Designing a minibinder against a DUF7673 protein

The target is a DUF7673 domain-containing protein from Betaproteobacteria, possibly one domain of it. Its site combines several helices with loops rich in polar and charged residues, and a 94-residue minibinder meets it with its third and fourth helices.

Target sequence: MDRERTEAHRQLPAIRAAGVEALKRLLAVAQGNSGQCRYVAGFLLGLYNGDRFKVDLTDFRCLDRKIFLDCIAVLAMDYQPEKEVHCYFDDGGKIWEQLARDWNIPDYSLAKTGDQ

Starting binder: VALDADLDSPNLDVVEVFRQLAAGEAEVKRRFRAAFEARGVAEEGMQRLNYGFNLYREAESSDGPIRENAVRKLRRSFRFLLRRFPFVRAVLRQ

Folding the sequences together gives this model.
Amino acid sequence: MDRERTEAHRQLPAIRAAGVEALKRLLAVAQGNSGQCRYVAGFLLGLYNGDRFKVDLTDFRCLDRKIFLDCIAVLAMDYQPEKEVHCYFDDGGKIWEQLARDWNIPDYSLAKTGDQ
Amino acid sequence: VALDADLDSPNLDVVEVFRQLAAGEAEVKRRFRAAFEARGVAEEGMQRLNYGFNLYREAESSDGPIRENAVRKLRRSFRFLLRRFPFVRAVLRQ
Repeated sequence: MDRERTEAHRQLPAIRAAGVEALKRLLAVAQGNSGQCRYVAGFLLGLYNGDRFKVDLTDFRCLDRKIFLDCIAVLAMDYQPEKEVHCYFDDGGKIWEQLARDWNIPDYSLAKTGDQ
Repeated sequence: VALDADLDSPNLDVVEVFRQLAAGEAEVKRRFRAAFEARGVAEEGMQRLNYGFNLYREAESSDGPIRENAVRKLRRSFRFLLRRFPFVRAVLRQ
């Protein structure tokens, strides 16, 4: 076991705390009604279910810098997850499924059957 | 908790595996922690095991696509656990 792994583990509580606060801000953005809100919803859905919801990484270029840095903080937390991103919210699974409906985000599980 | 499931089956019912583990979760965690500690990987190992239990709890409290997603991730997480820590197979048979 090397020093890098030990040092990374020591930082996990701070990474999780920052990630949770960033995640709260991002969910509020995703529930808004501007153009970049859709990109944030897509990002959150990709973390939730990457088989159904695909993320175009170039969408990050369309985000305000502060929102982009919040996405990075969430990714840092989710790299070594304690639980799923949606599980930080009561009824989080229902909230995320509603995001997909609200933004009409393509669901690629339907594309496998040709029922889209 | 002694599992009799075929851990290598492509049809492994991972929810049933975790249902059995959850029935004695405190004892299961003690056995896993001891095995991880003996190999110097307790922090990483316990993080992975706890994540699996959290996915299991989401699957049990959900239906439809939310449950399906939790089960999908639980299967991936369990496969990773077995690959990363092969000795876990022996712990599961205790």

All structures and binding outcomes here are computed by a model, and none is measured. Each trial alters the parent, the best design so far, and changes carry forward only when the variant becomes the new parent.

Trial 1. Binder E58 in helix 3 lies against target H86 and hydrogen-bonds to it, while binder N69 in helix 4 bonds to target N49 and the Y48 backbone. What does E58Y + N69R do?

Prediction: The variant ranks far worse, with no reliable binding pose. Larger side chains may disrupt these polar contacts, but either change could be responsible.

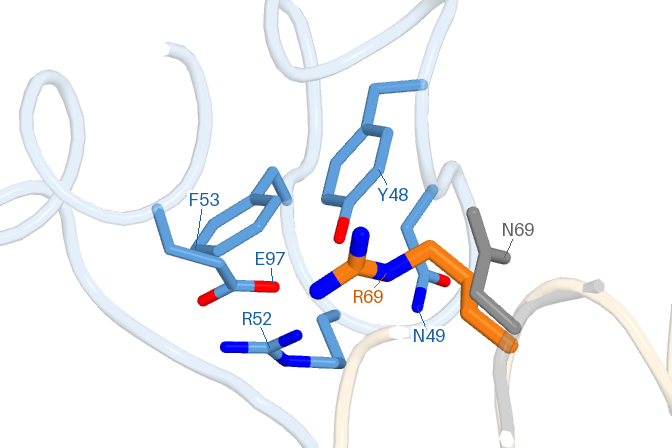
N69R laid onto the parent's pose near target Y48, N49 and R52, with the old side chain gray, the new one orange and target residues blue. Here and below, any dashes link polar atoms that lie close in one sampled model; the description keeps to bonds found in a majority of the models.

Trial 2. Binder Y51 in helix 3 rests on target P81, K83 and E84 and hydrogen-bonds to E84. Binder K73 in helix 4 forms a salt bridge with E84 and bonds to the target backbone at L47 and Y48. How does Y51G + K73R fare?

Prediction: The predicted effect is strongly negative, and the model cannot place the binder confidently. Glycine removes the ring and arginine reshapes the charged tip, but their effects cannot be separated.

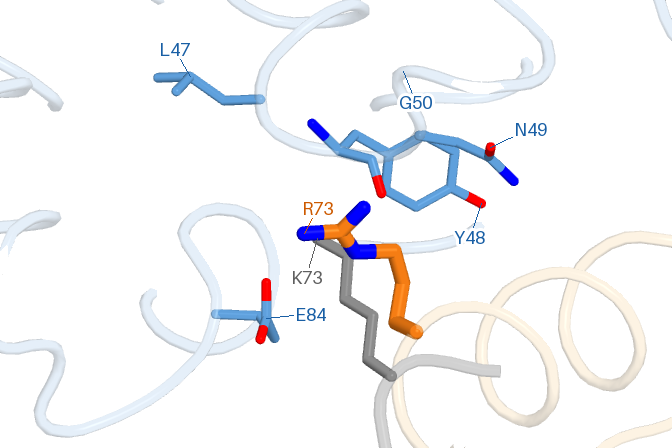
K73R near target L47, Y48 and E84.

Trial 3. Binder E44 in helix 3 only grazes target R5, and binder I66 in helix 4 nestles against target G93, K94 and E97. What follows from E44W + I66R?

Prediction: Predicted affinity is far lower, and the pose is uncertain. Arginine may fit poorly where compact isoleucine sat, though the tryptophan could also be at fault.

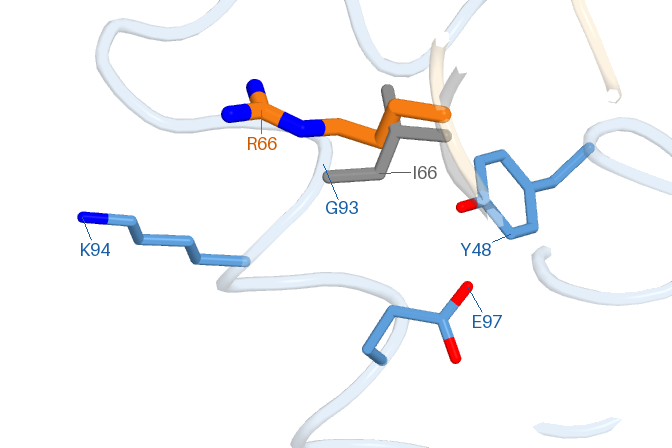
I66R near target G93, K94 and E97.

Trial 4. Binder Q47 in helix 3 hydrogen-bonds to the backbone of target P81. What happens with Q47R?

Prediction: This change is expected to enhance affinity greatly, and the variant becomes the parent. R47 lies along target Q80, P81 and E82, while binder N50 gains a hydrogen bond to E82 and binder N54 meets target K83. Better seating on this loop seems to outweigh the nearby positive charge of target R16.

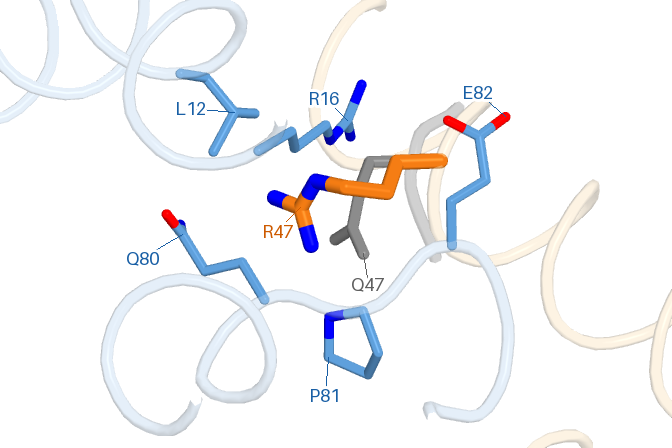
Q47R near target R16, Q80, P81 and E82.

Trial 5. Binder E43 in helix 3 leans against target H9. How does E43L compare?

Prediction: It is inferior by the score. Leucine still touches H9, so the contacts do not explain the drop.

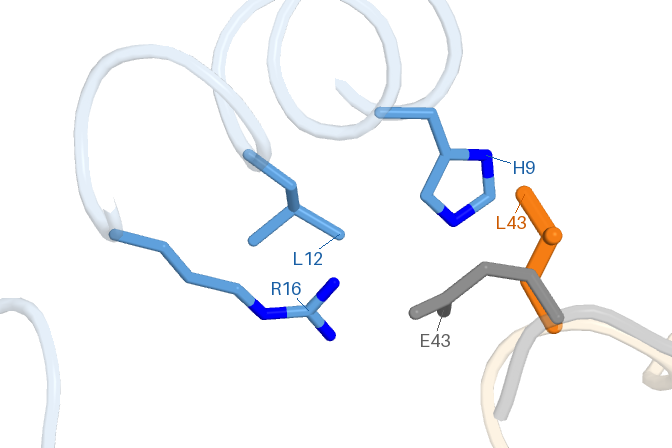
E43L near target H9, L12 and R16.

Trial 6. Binder E58 both touches and hydrogen-bonds to target H86. What comes of E58D, one carbon shorter?

Prediction: The variant ranks far worse. Aspartate keeps the bond but rests against target C87 instead, and binder R47 loses contact with target P81 and E82. The shorter reach may pull the helix out of position.

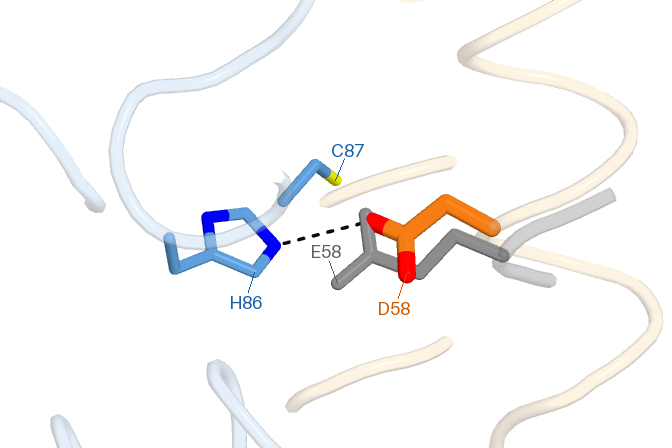
E58D near target H86 and C87.

Trial 7. Where binder E43 meets target H9, what does E43W do?

Prediction: Predicted affinity is essentially unchanged, so the parent stays. Tryptophan hydrogen-bonds to H9 and reaches target L12, while binder R47 trades packing against target P81 for a bond to its backbone. Extra contacts need not improve a design.

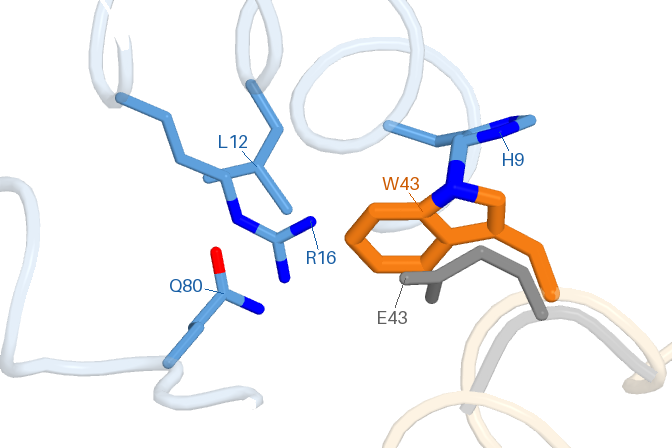
E43W near target H9 and L12.

Trial 8. E58Q swaps the binder acid bonded to target H86 for an amide of similar size. What is the result?

Prediction: It is expected to reduce affinity sharply, and no trustworthy pose emerges. Together with the aspartate result, this suggests that the position needs both glutamate's length and its carboxylate.

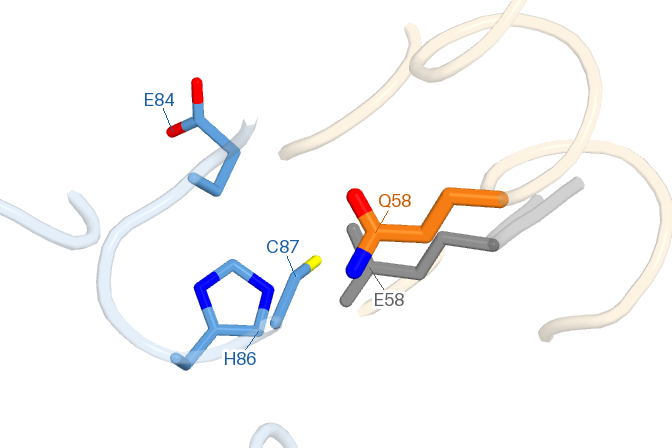
E58Q near target E84, H86 and C87.

Trial 9. Binder L7 in a loop and binder R79 in helix 4 make no lasting contact with the target. How does L7F + R79P fare?

Prediction: The predicted effect is positive, and both changes join Q47R in the parent. Neither new residue engages the target steadily, but binder Y51 gains a backbone-to-backbone hydrogen bond with target E82. A shift in the binder's shape is possible, although proline usually disturbs helices and neither change can be credited alone.

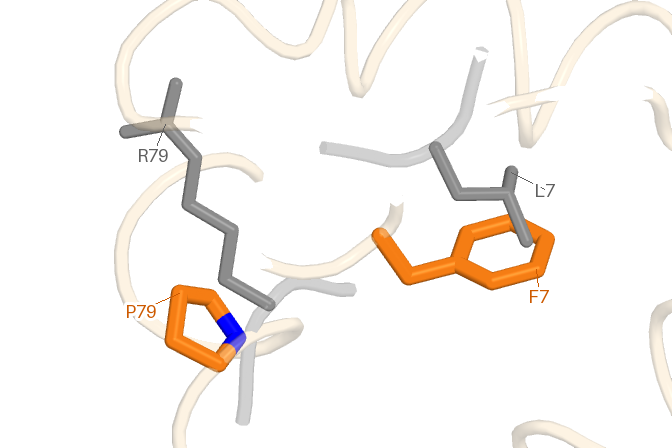
L7F + R79P, with no target residue close enough to be drawn.

Trial 10. Binder Y51 now covers target P81 through E84, bonding to E84 and, through its backbone, to E82. What does Y51F do?

Prediction: It ranks worse. The ring keeps its neighbours, but both hydrogen bonds disappear. The tyrosine hydroxyl probably anchors the residue on E84.

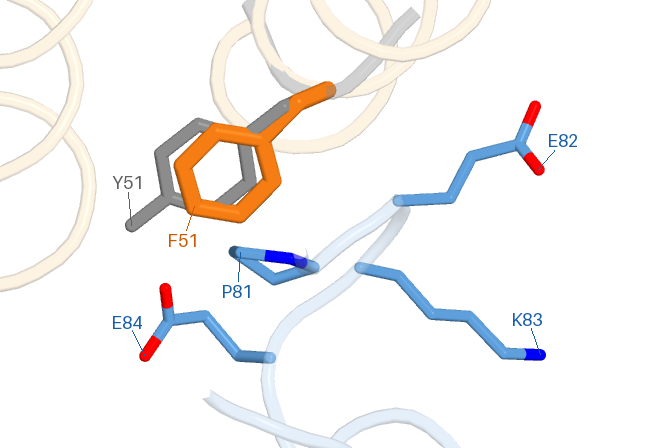
Y51F near target P81, E82, K83 and E84.

Trial 11. In helix 3, binder R47 touches target L12 and Q80 through E82, and binder L55 touches target E84. What about R47H + L55P?

Prediction: The pair is far inferior by the score, with no dependable pose. Histidine lacks arginine's reach and proline may kink this contact helix, so either could be the cause.

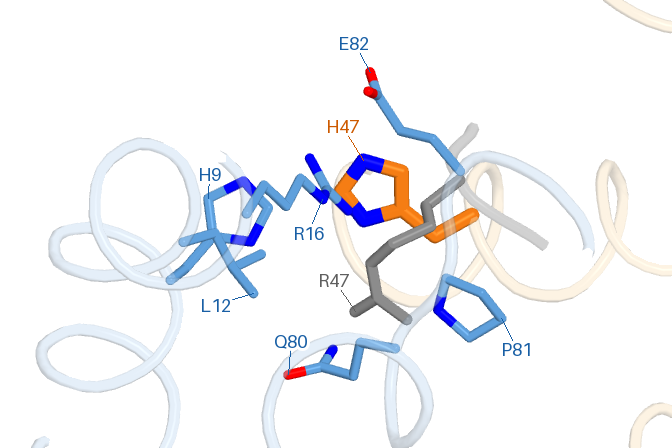
R47H near target L12, Q80, P81 and E82.

Trial 12. Binder N50 in helix 3 hydrogen-bonds to target E82, as binder E58 does to target H86. What follows from N50S + E58Q?

Prediction: Predicted affinity is far lower, and the binder's placement is uncertain. E58Q alone did the same to an earlier parent, so this says little about serine.

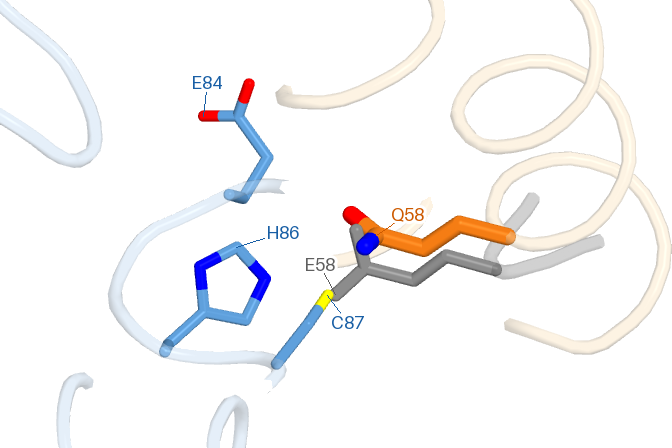
E58Q near target E84, H86 and C87.

Trial 13. Binder N54 in helix 3 bonds to the backbone of target E82 and touches K83, while binder P65 in helix 4 touches target E97. How does N54W + P65F compare?

Prediction: It ranks far worse, and the model finds no convincing pose. One or both aromatic rings may crowd the interface.

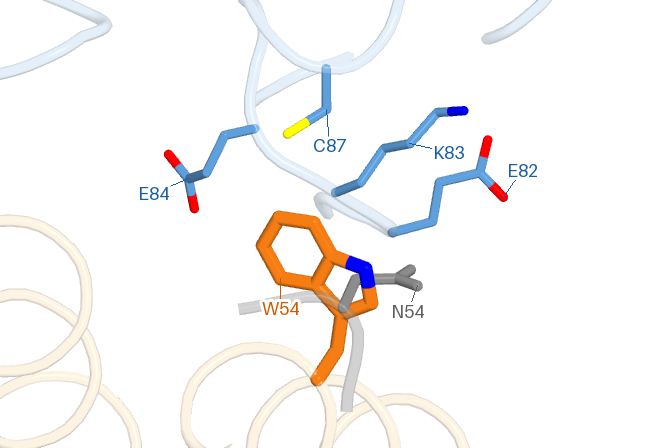
N54W near target E82, K83 and E84.

Trial 14. Binder R47 spans target L12 and Q80 through E82, close to positive R16. What does R47Q do in this parent?

Prediction: The predicted effect is negative. Glutamine only brushes those residues, and binder N50 and Y51 lose their bonds to target E82, although binder E44 now meets target H9. Arginine appears to support its neighbours' contacts too.

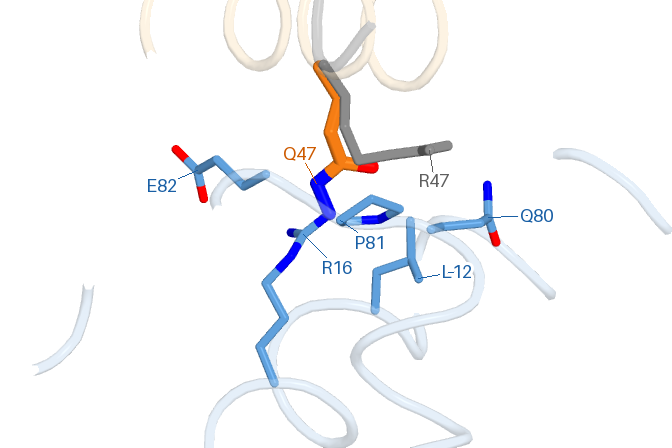
R47Q near target L12, R16, Q80, P81 and E82.

Trial 15. Binder R47 sits near target R16, and binder R72 in helix 4 bonds to target N49 and forms a salt bridge with D51. What comes of reversing both charges with R47E + R72E?

Prediction: The pair is expected to reduce affinity greatly. E47 gains a salt bridge with R16 but gives up the loop contacts, and binder N50 and Y51 again lose their bonds to target E82. E72 faces the negative D51, so both changes may contribute.

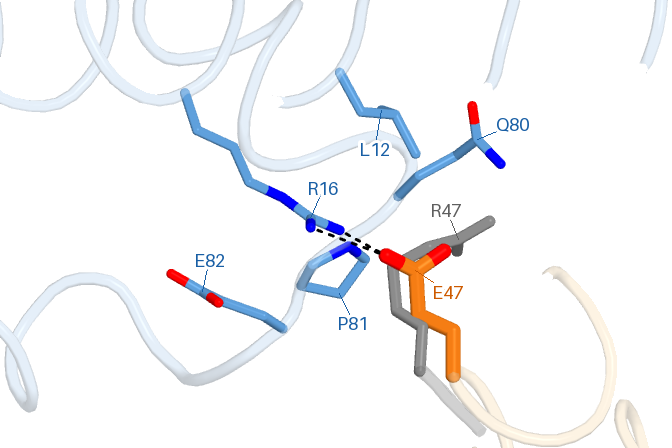
R47E near target R16, Q80, P81 and E82.

Trial 16. R47K keeps the positive charge of the binder residue lying along target L12 and Q80 through E82. How does it fare?

Prediction: Predicted affinity is far lower. Lysine bonds to the Q80 backbone and touches E82 but leaves L12 and P81, and binder E43 loses target H9. Arginine's broad, flat tip seems to matter beyond its charge.

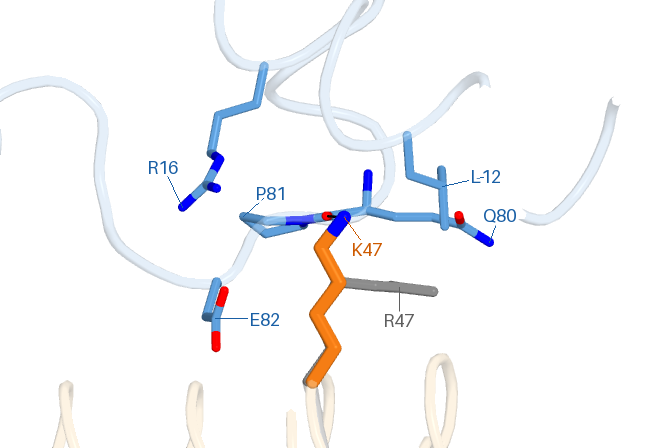
R47K near target L12, Q80, P81 and E82.

The best design is Q47R + L7F + R79P, which ranks far better than the start and has a confidently predicted interface.

Final binder: VALDADFDSPNLDVVEVFRQLAAGEAEVKRRFRAAFEARGVAEEGMRRLNYGFNLYREAESSDGPIRENAVRKLRRSFPFLLRRFPFVRAVLRQ

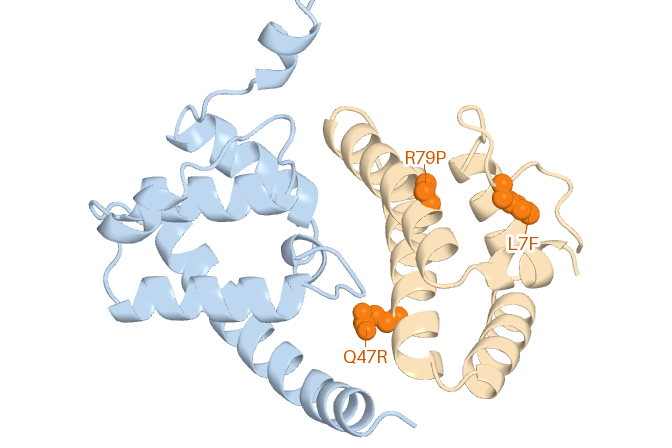
The final complex, with the target pale blue, the binder pale orange and side chains that differ from the start as orange spheres.

The predictions favor a binder whose third helix follows the target from Q80 to H86. The clearest preferences are arginine at binder position 47 along the loop, tyrosine at 51 bonding to target E84, and glutamate at 58 reaching target H86. At 43, glutamate and tryptophan do about equally well, and leucine does worse.

The favored design also keeps binder N50, N54 and L55 against the same loop. In helix 4, P65 and I66 meet the target helix bearing E97, N69 bonds to target Y48 and N49, and positive R72 and K73 pair with target D51 and E84. These positions were changed only in pairs, so their individual needs are less certain, as are those of F7 and P79 outside the interface.

The predictions argue against even conservative swaps at 47, 51 and 58. They also warrant caution with bulky replacements for small contact residues, glycine or proline in helix 3, and an acid facing target D51.